Scientist: The target is a PqqD family protein from a Verrucomicrobiota bacterium: MTMDSIVVAGNDQVTTDLDGETIGLQMANGIYFNLNPVGTSVWKLIQEPRKVRRIYEELINEYTVQPEVCERDLLALLQQLAEAQLVIVES

The starting nanobody, numbered sequentially along its chain, is: QVQLQESGGGLVQAGGSLRLSCAASGSLSGSDSMGWYRQAPGKQREFVAISYDGGRDYAGSVKGRFTISRDNAKNTVYLQMNSLEPEDTAVYYCNVSLTYISYWGQGTQVTVSA

Folding the sequences together gives this model.
Amino acid sequence: MTMDSIVVAGNDQVTTDLDGETIGLQMANGIYFNLNPVGTSVWKLIQEPRKVRRIYEELINEYTVQPEVCERDLLALLQQLAEAQLVIVES
Amino acid sequence: QVQLQESGGGLVQAGGSLRLSCAASGSLSGSDSMGWYRQAPGKQREFVAISYDGGRDYAGSVKGRFTISRDNAKNTVYLQMNSLEPEDTAVYYCNVSLTYISYWGQGTQVTVSA
């Protein structure tokens, strides 16, 4: 996973927005998950294929965060979502 | 994929004890927090206990009676519940929280009879 990777939300979950957070159900395993407000912002941006660098640009403009911290945390989040099969990594 | 497996619930008389377990597997290695919430009928889900790097914390209503512990090698969290009261009756949910995402178990019923 790099800043030049293209990511998109997978197709095996249903989600809803509640008070600025996301509540979701992975259908294959029946597990519920919750995304906090930052996670929800990322989730909304990847409902269509999106380059990670573009996501980073949206986050750095929206939140007061150090650029290096934002990049590290965004890559870690997307890697966690890909490992959970909530995100598909495209080239 | 992520899997959470809760166990240890059941029926117990007031004053009794139960031990809940929640085993997490899949892409949850790496260390955020694991904890327990509960929901009684007609009430909102409420915090019970959490184990995180650097400590543990408890809701005031269970402090001194419940003990949370964690086996990081097995990605398993335990809740030892002593001196149970009828007010502890609820579905108990395991929660595993990373920085931006958290996962919830299916819940295990705990029923404390007078």
């Amino acid at each position: 996973m790099t800043m030049d990777s293209i990511v998109v939300a997978g197709n095996d979950q249903v989600t809803t927005d509640l008070d600025g957070e996301t509540i979701g159900l992975q259908m294959a395993n029946g597990i519920y998950f919750n995304l906090n407000p930052v996670g929800t912002s990322v989730w909304k941006l990847i409902q269509e294929p999106r380059k990670v660098r573009r996501i980073y640009e949206e986050l750095i403009n929206e939140y007061t965060v150090q650029p290096e911290v934002c990049e590290r945390d965004l890559l870690a989040l997307l890697q966690q979502l890909a490992e959970a099969q909530l995100v598909i990594v495209e080239s | 994929q992520v899997q959470l497996q809760e166990s240890g619930g059941g029926l117990v008389q007031a004053g009794g004890s139960l031990r809940l377990s929640c085993a997490a597997s899949g892409s949850l290695s790496g260390s955020d927090s694991m904890g327990w919430y509960r929901q009684a009928p007609g009430k909102q889900r409420e915090f019970v206990a959490i184990s995180y790097d650097g400590g543990r914390d408890y809701a005031g209503s269970v402090k001194g009676r419940f003990t949370i512990s964690r086996d990081n090698a097995k990605n398993t969290v335990y809740l030892q519940m002593n001196s149970l009261e009828p007010e502890d009756t609820a579905v108990y949910y395991c929660n595993v929280s990373l920085t931006y995402i958290s996962y919830w178990g299916q819940g295990t019923q705990v029923t404390v009879s007078a």

Colleague: All structures and binding effects here are computed predictions, not laboratory measurements.

Scientist: The first round is Y100H in the binder's CDR3. What does the tyrosine touch?

Colleague: It rests against target N36, V38, D73 and L77, hydrogen bonding to D73 and, backbone to backbone, to N36. Histidine comes out far ahead in the prediction and becomes the baseline. It loses the D73 contacts but keeps the rest and adds another hydrogen bond to N36. A smaller polar ring probably suits this partly polar site.

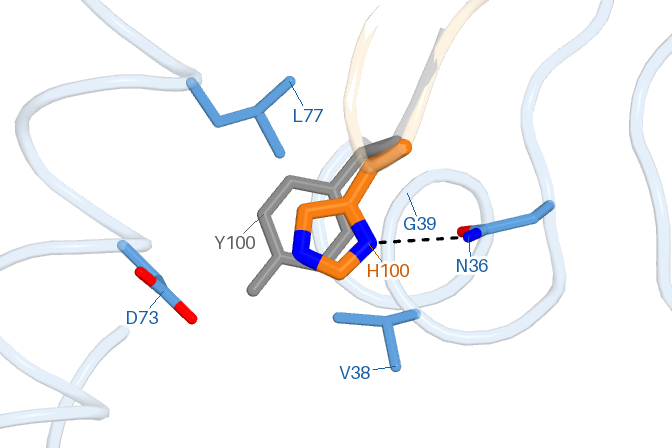
Y100H near target N36, V38, D73 and L77, with the old side chain gray, the new one orange and target residues blue. Dashes in these pictures mark polar contacts in a single prediction; the text goes by what most predictions agree on, which may be fewer bonds.

Scientist: What about Y52E/T99R/I101V?

Colleague: In CDR2, Y52 has no stable contact. In CDR3, T99's backbone bonds to target N36, and I101 lies against target F33 and L35. The prediction puts the trio ahead, making it the baseline. R99 adds a salt bridge to target D73, V101 trades F33 for L81, and binder Y103 reaches target A84, while E52 stays unengaged. Charge pairing and a snugger hydrophobic fit may both help, but their shares are unknown.

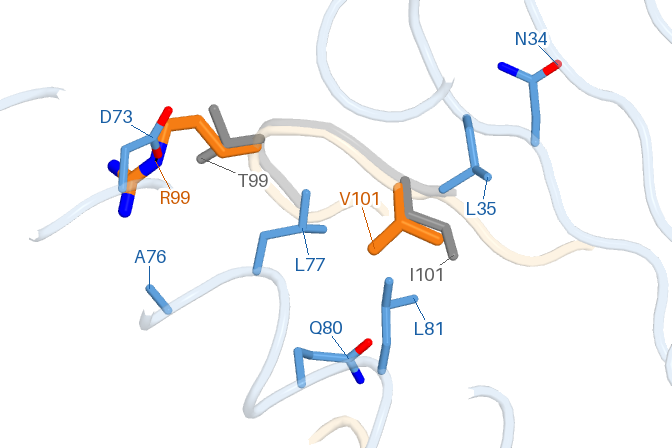
T99R and I101V near target L35, D73, L77 and L81.

Scientist: And R56T in CDR2?

Colleague: The arginine has no lasting hold on the target. The variant comes out level in the prediction, so the baseline stands. Threonine makes no stable contact either.

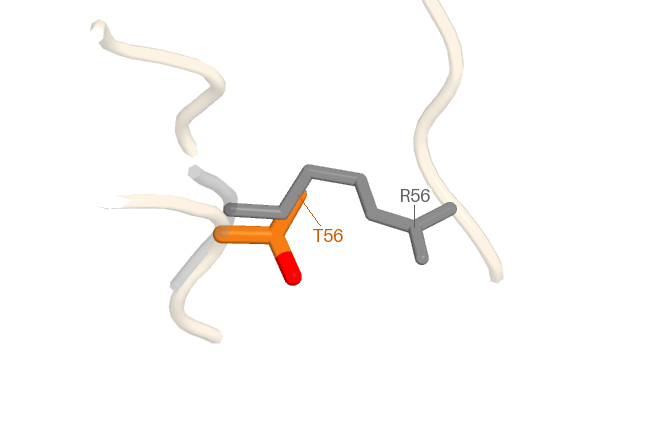
R56T, with no target residue close enough to draw.

Scientist: How does R99T/H100S fare?

Colleague: R99 pairs with target D73, while H100, in this baseline, bonds to N36 and D73 and touches V38 and L77. The pair comes out behind in the prediction. T99 only grazes N36, and S100 retains just the N36 backbone bond and L77 contact. These short side chains presumably cannot reach D73 or cover V38.

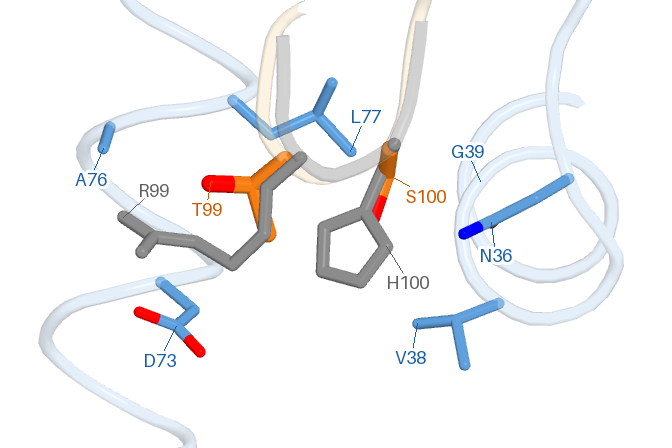
R99T and H100S near target N36, V38, D73 and L77.

Scientist: What of S27F/L28V/L98F?

Colleague: In CDR1, S27 and L28 brush target Q80, and S27 also brushes E83. In CDR3, L98 leans on Q80. The predicted result is a tie, and the baseline stays. F27 skims Q80, V28 meets E83, and F98 takes over leucine's contact. The added rings apparently find little to bury on this polar stretch of helix.

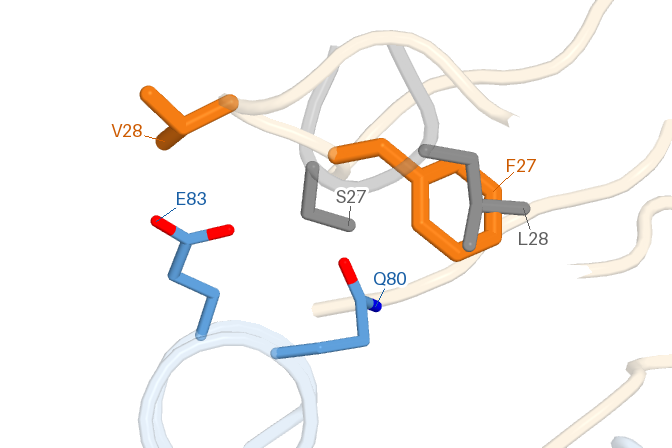
S27F and L28V near target Q80 and E83.

Scientist: What happens with Y103H?

Colleague: This CDR3 tyrosine nestles among target I31, F33, Q80, A84 and L86, and hydrogen bonds to Q80. Histidine falls far behind in the prediction and is dropped. No reliable bound arrangement emerges, so its contacts are unknown. It is probably too small and polar for this largely hydrophobic patch.

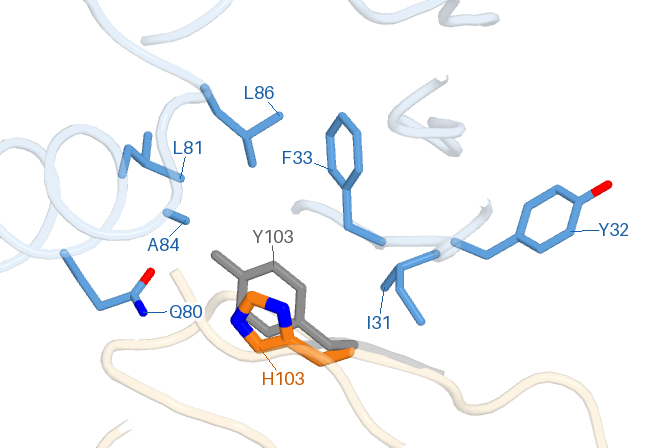
Y103H laid onto the earlier design's pose, near target I31, F33, Q80, A84 and L86.

Scientist: Back in CDR1, what about S27N/L28P?

Colleague: Both old residues only skim the target helix around Q80. This variant comes out behind the baseline in the prediction. P28 meets target E83, and N27 has no stable partner. Despite new contacts elsewhere, binder R99 loses its bond to N36, Y103 its bond to Q80, and V2 its contact with A84. The altered loop may shift how the nanobody sits.

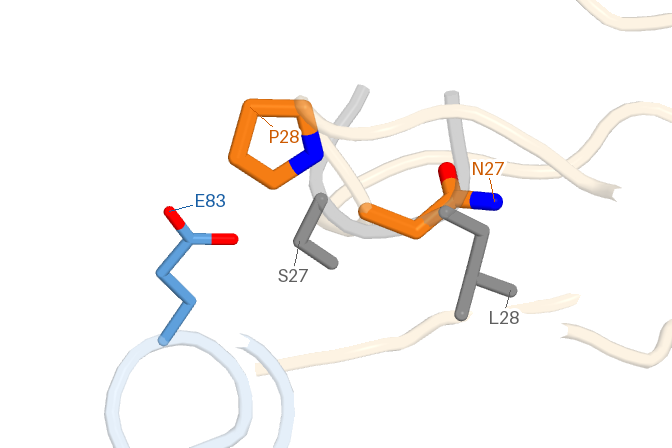
S27N and L28P near target E83, with the old binder laid onto the new pose.

Scientist: Suppose three starting residues return, with E52Y/H100Y/V101I?

Colleague: E52 is unengaged, H100 bonds to target N36 and D73, and V101 touches L35 and L81. The prediction leaves the reversion behind. Y100 keeps a D73 bond but lacks the extra N36 bond, I101 swaps L81 for F33, and Y52 remains unengaged. Binder R99 now lies near target R72, a possible repulsion, and binder V2 and Y103 lose contacts. The bulkier pair at 100 and 101 may seat CDR3 less well.

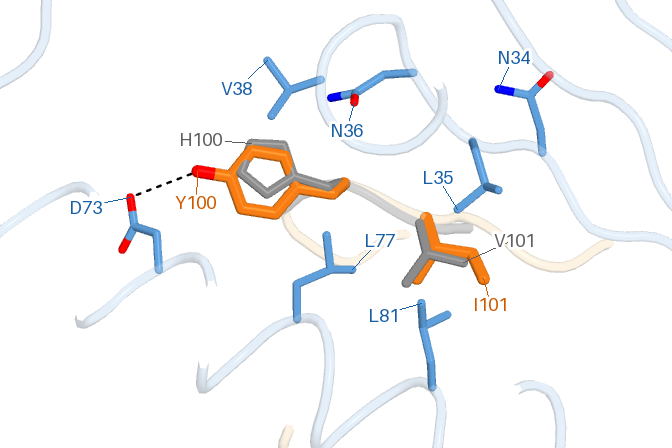
H100Y and V101I near target L35, N36, D73 and L81.

Scientist: And G30S in CDR1?

Colleague: The glycine has no stable target partner. Predicted binding is about unchanged, and the baseline holds. Serine finds no partner either.

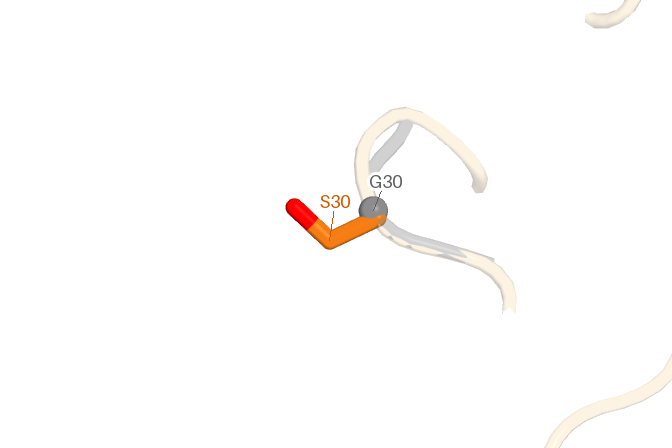
G30S, with no target residue within drawing range.

Scientist: What does Y103T do?

Colleague: It replaces the ring covering target I31, F33, A84 and L86 and bonding to Q80. Threonine comes out far behind in the prediction, with no dependable pose. It has a hydroxyl too, but likely lacks the reach and surface to fill the site.

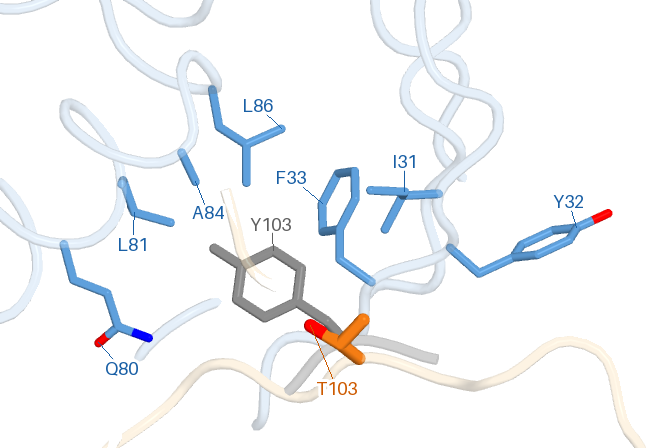
Y103T near target I31, F33, Q80, A84 and L86.

Scientist: How about L98N/V101W/Y103L?

Colleague: L98 touches target Q80, V101 touches L35 and L81, and Y103 spans the patch around F33. In the prediction, the combination lands far behind, without a trustworthy pose. Tryptophan may crowd valine's space and leucine may underfill tyrosine's, but no single substitution can be blamed.

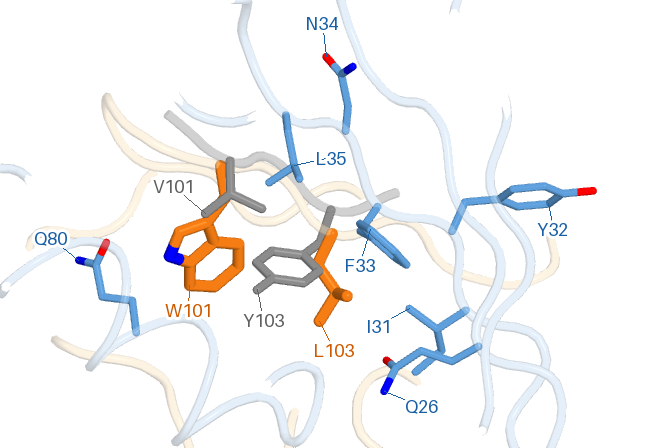
V101W and Y103L near target I31, F33, L35 and Q80.

Scientist: And S27M/L28G?

Colleague: The old pair makes only glancing contact near target Q80 and E83. The variant draws level in the prediction and is not kept. Both new residues graze E83. Binder L98 gains a backbone bond to Q80 and R99 touches A76, but R99's N36 bond and D73 salt bridge go, as does Y103's Q80 bond. Those polar links may therefore be replaceable.

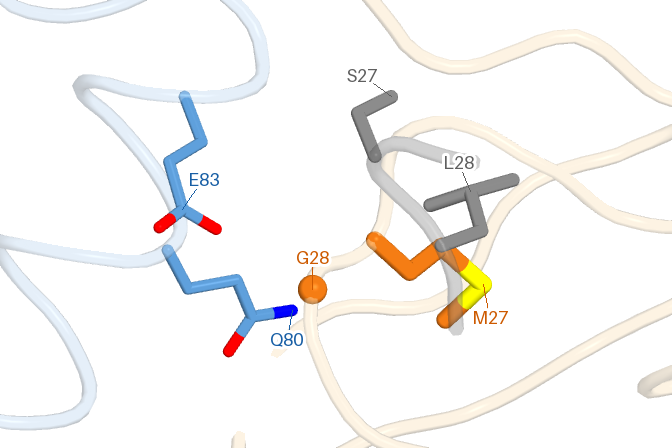
S27M and L28G near target Q80 and E83.

Scientist: What comes of D53G/L98F?

Colleague: D53 in CDR2 has no stable contact, and L98 rests on target Q80. Together the substitutions come out ahead in the prediction and form the new baseline. F98 still rests on Q80, G53 is unengaged, and binder Q1 stops leaning on target Q85. The contacts do not explain the gain, and L98F earlier appeared in a tie, so neither substitution earns sole credit.

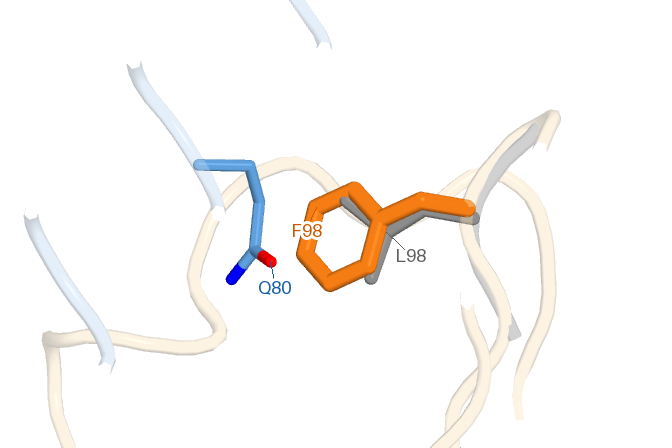
L98F beside target Q80.

Scientist: What about R99H/Y103G?

Colleague: R99 bonds to target N36 and pairs with D73, while Y103 covers the hydrophobic patch. The prediction puts this variant far behind, with no credible pose. Removing the tyrosine ring could suffice, given the single substitutions there, though histidine's weaker charge at 99 may contribute.

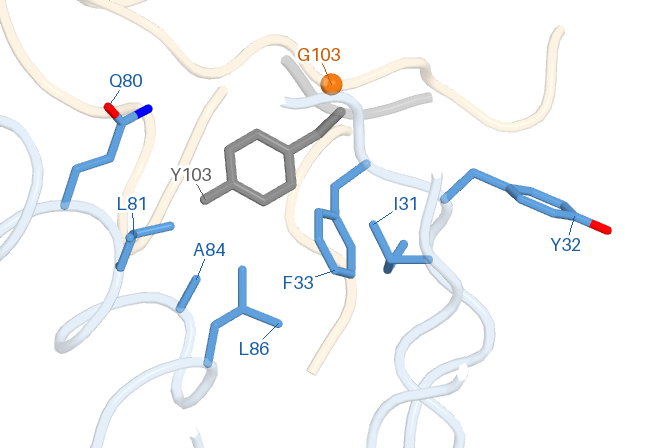
Y103G near target I31, F33, A84 and L86.

Scientist: And R99K?

Colleague: Arginine supplies the salt bridge to target D73 and a backbone bond to N36. Lysine comes out even in the prediction, so arginine stays. K99 preserves both links, although binder H100 loses its D73 bond. Either long, positive side chain seems to serve.

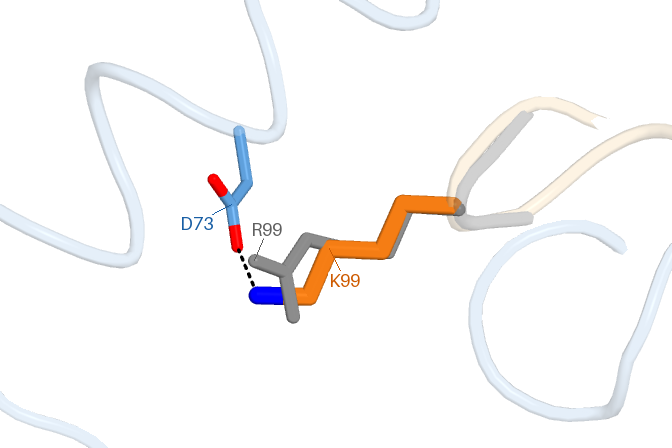
R99K beside target D73.

Scientist: How does S27Y/Y103T do?

Colleague: In this baseline, S27's backbone and Y103 both bond to target Q80, with Y103 also covering I31, F33, A84 and L86. The pair comes out far behind in the prediction, and its placement is uncertain. Y103T alone did likewise, so tyrosine at 27 apparently offers no rescue.

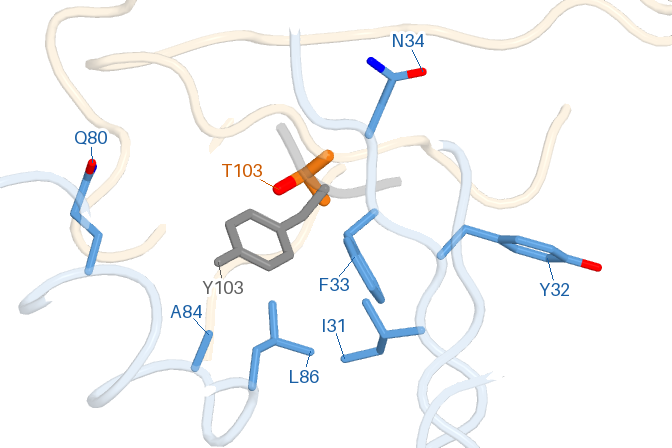
Y103T near target I31, F33, Q80, A84 and L86.

Scientist: Which design is best overall?

Colleague: The one carrying Y52E/D53G/L98F/T99R/H at 100/I101V relative to the start, with that histidine coming from the first round's Y100H. It comes out far ahead of the starting design in the prediction, with a confidently modelled interface: QVQLQESGGGLVQAGGSLRLSCAASGSLSGSDSMGWYRQAPGKQREFVAISEGGGRDYAGSVKGRFTISRDNAKNTVYLQMNSLEPEDTAVYYCNVSFRHVSYWGQGTQVTVSA

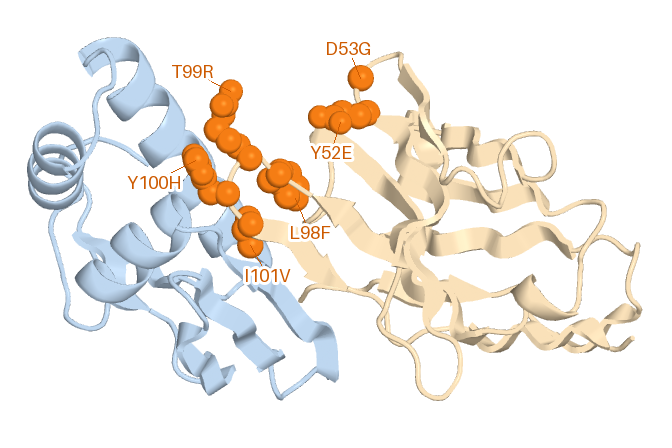
The whole final complex, with the target pale blue, the binder pale orange and side chains that differ from the start as orange spheres.

Scientist: So what does this target want from a binder?

Colleague: The predictions favor a CDR3 running along the target's strand and adjoining loop, with binder H100, S102 and W104 pairing backbones with target N36, N34 and Y32. They most clearly favor tyrosine at 103, over target I31, F33, A84 and L86. Histidine at 100 suits N36 and D73. With less certainty, they favor a compact valine at 101 against L35, L77 and L81, arginine or lysine at 99 facing D73, and leucine or phenylalanine at 98 on Q80. Binder positions 30 and 56 tolerate the substitutions tried, and CDR1 changes bring no predicted gain. The predictions argue against shrinking Y103, shortening 99 and 100 together, or combining asparagine at 27 with proline at 28.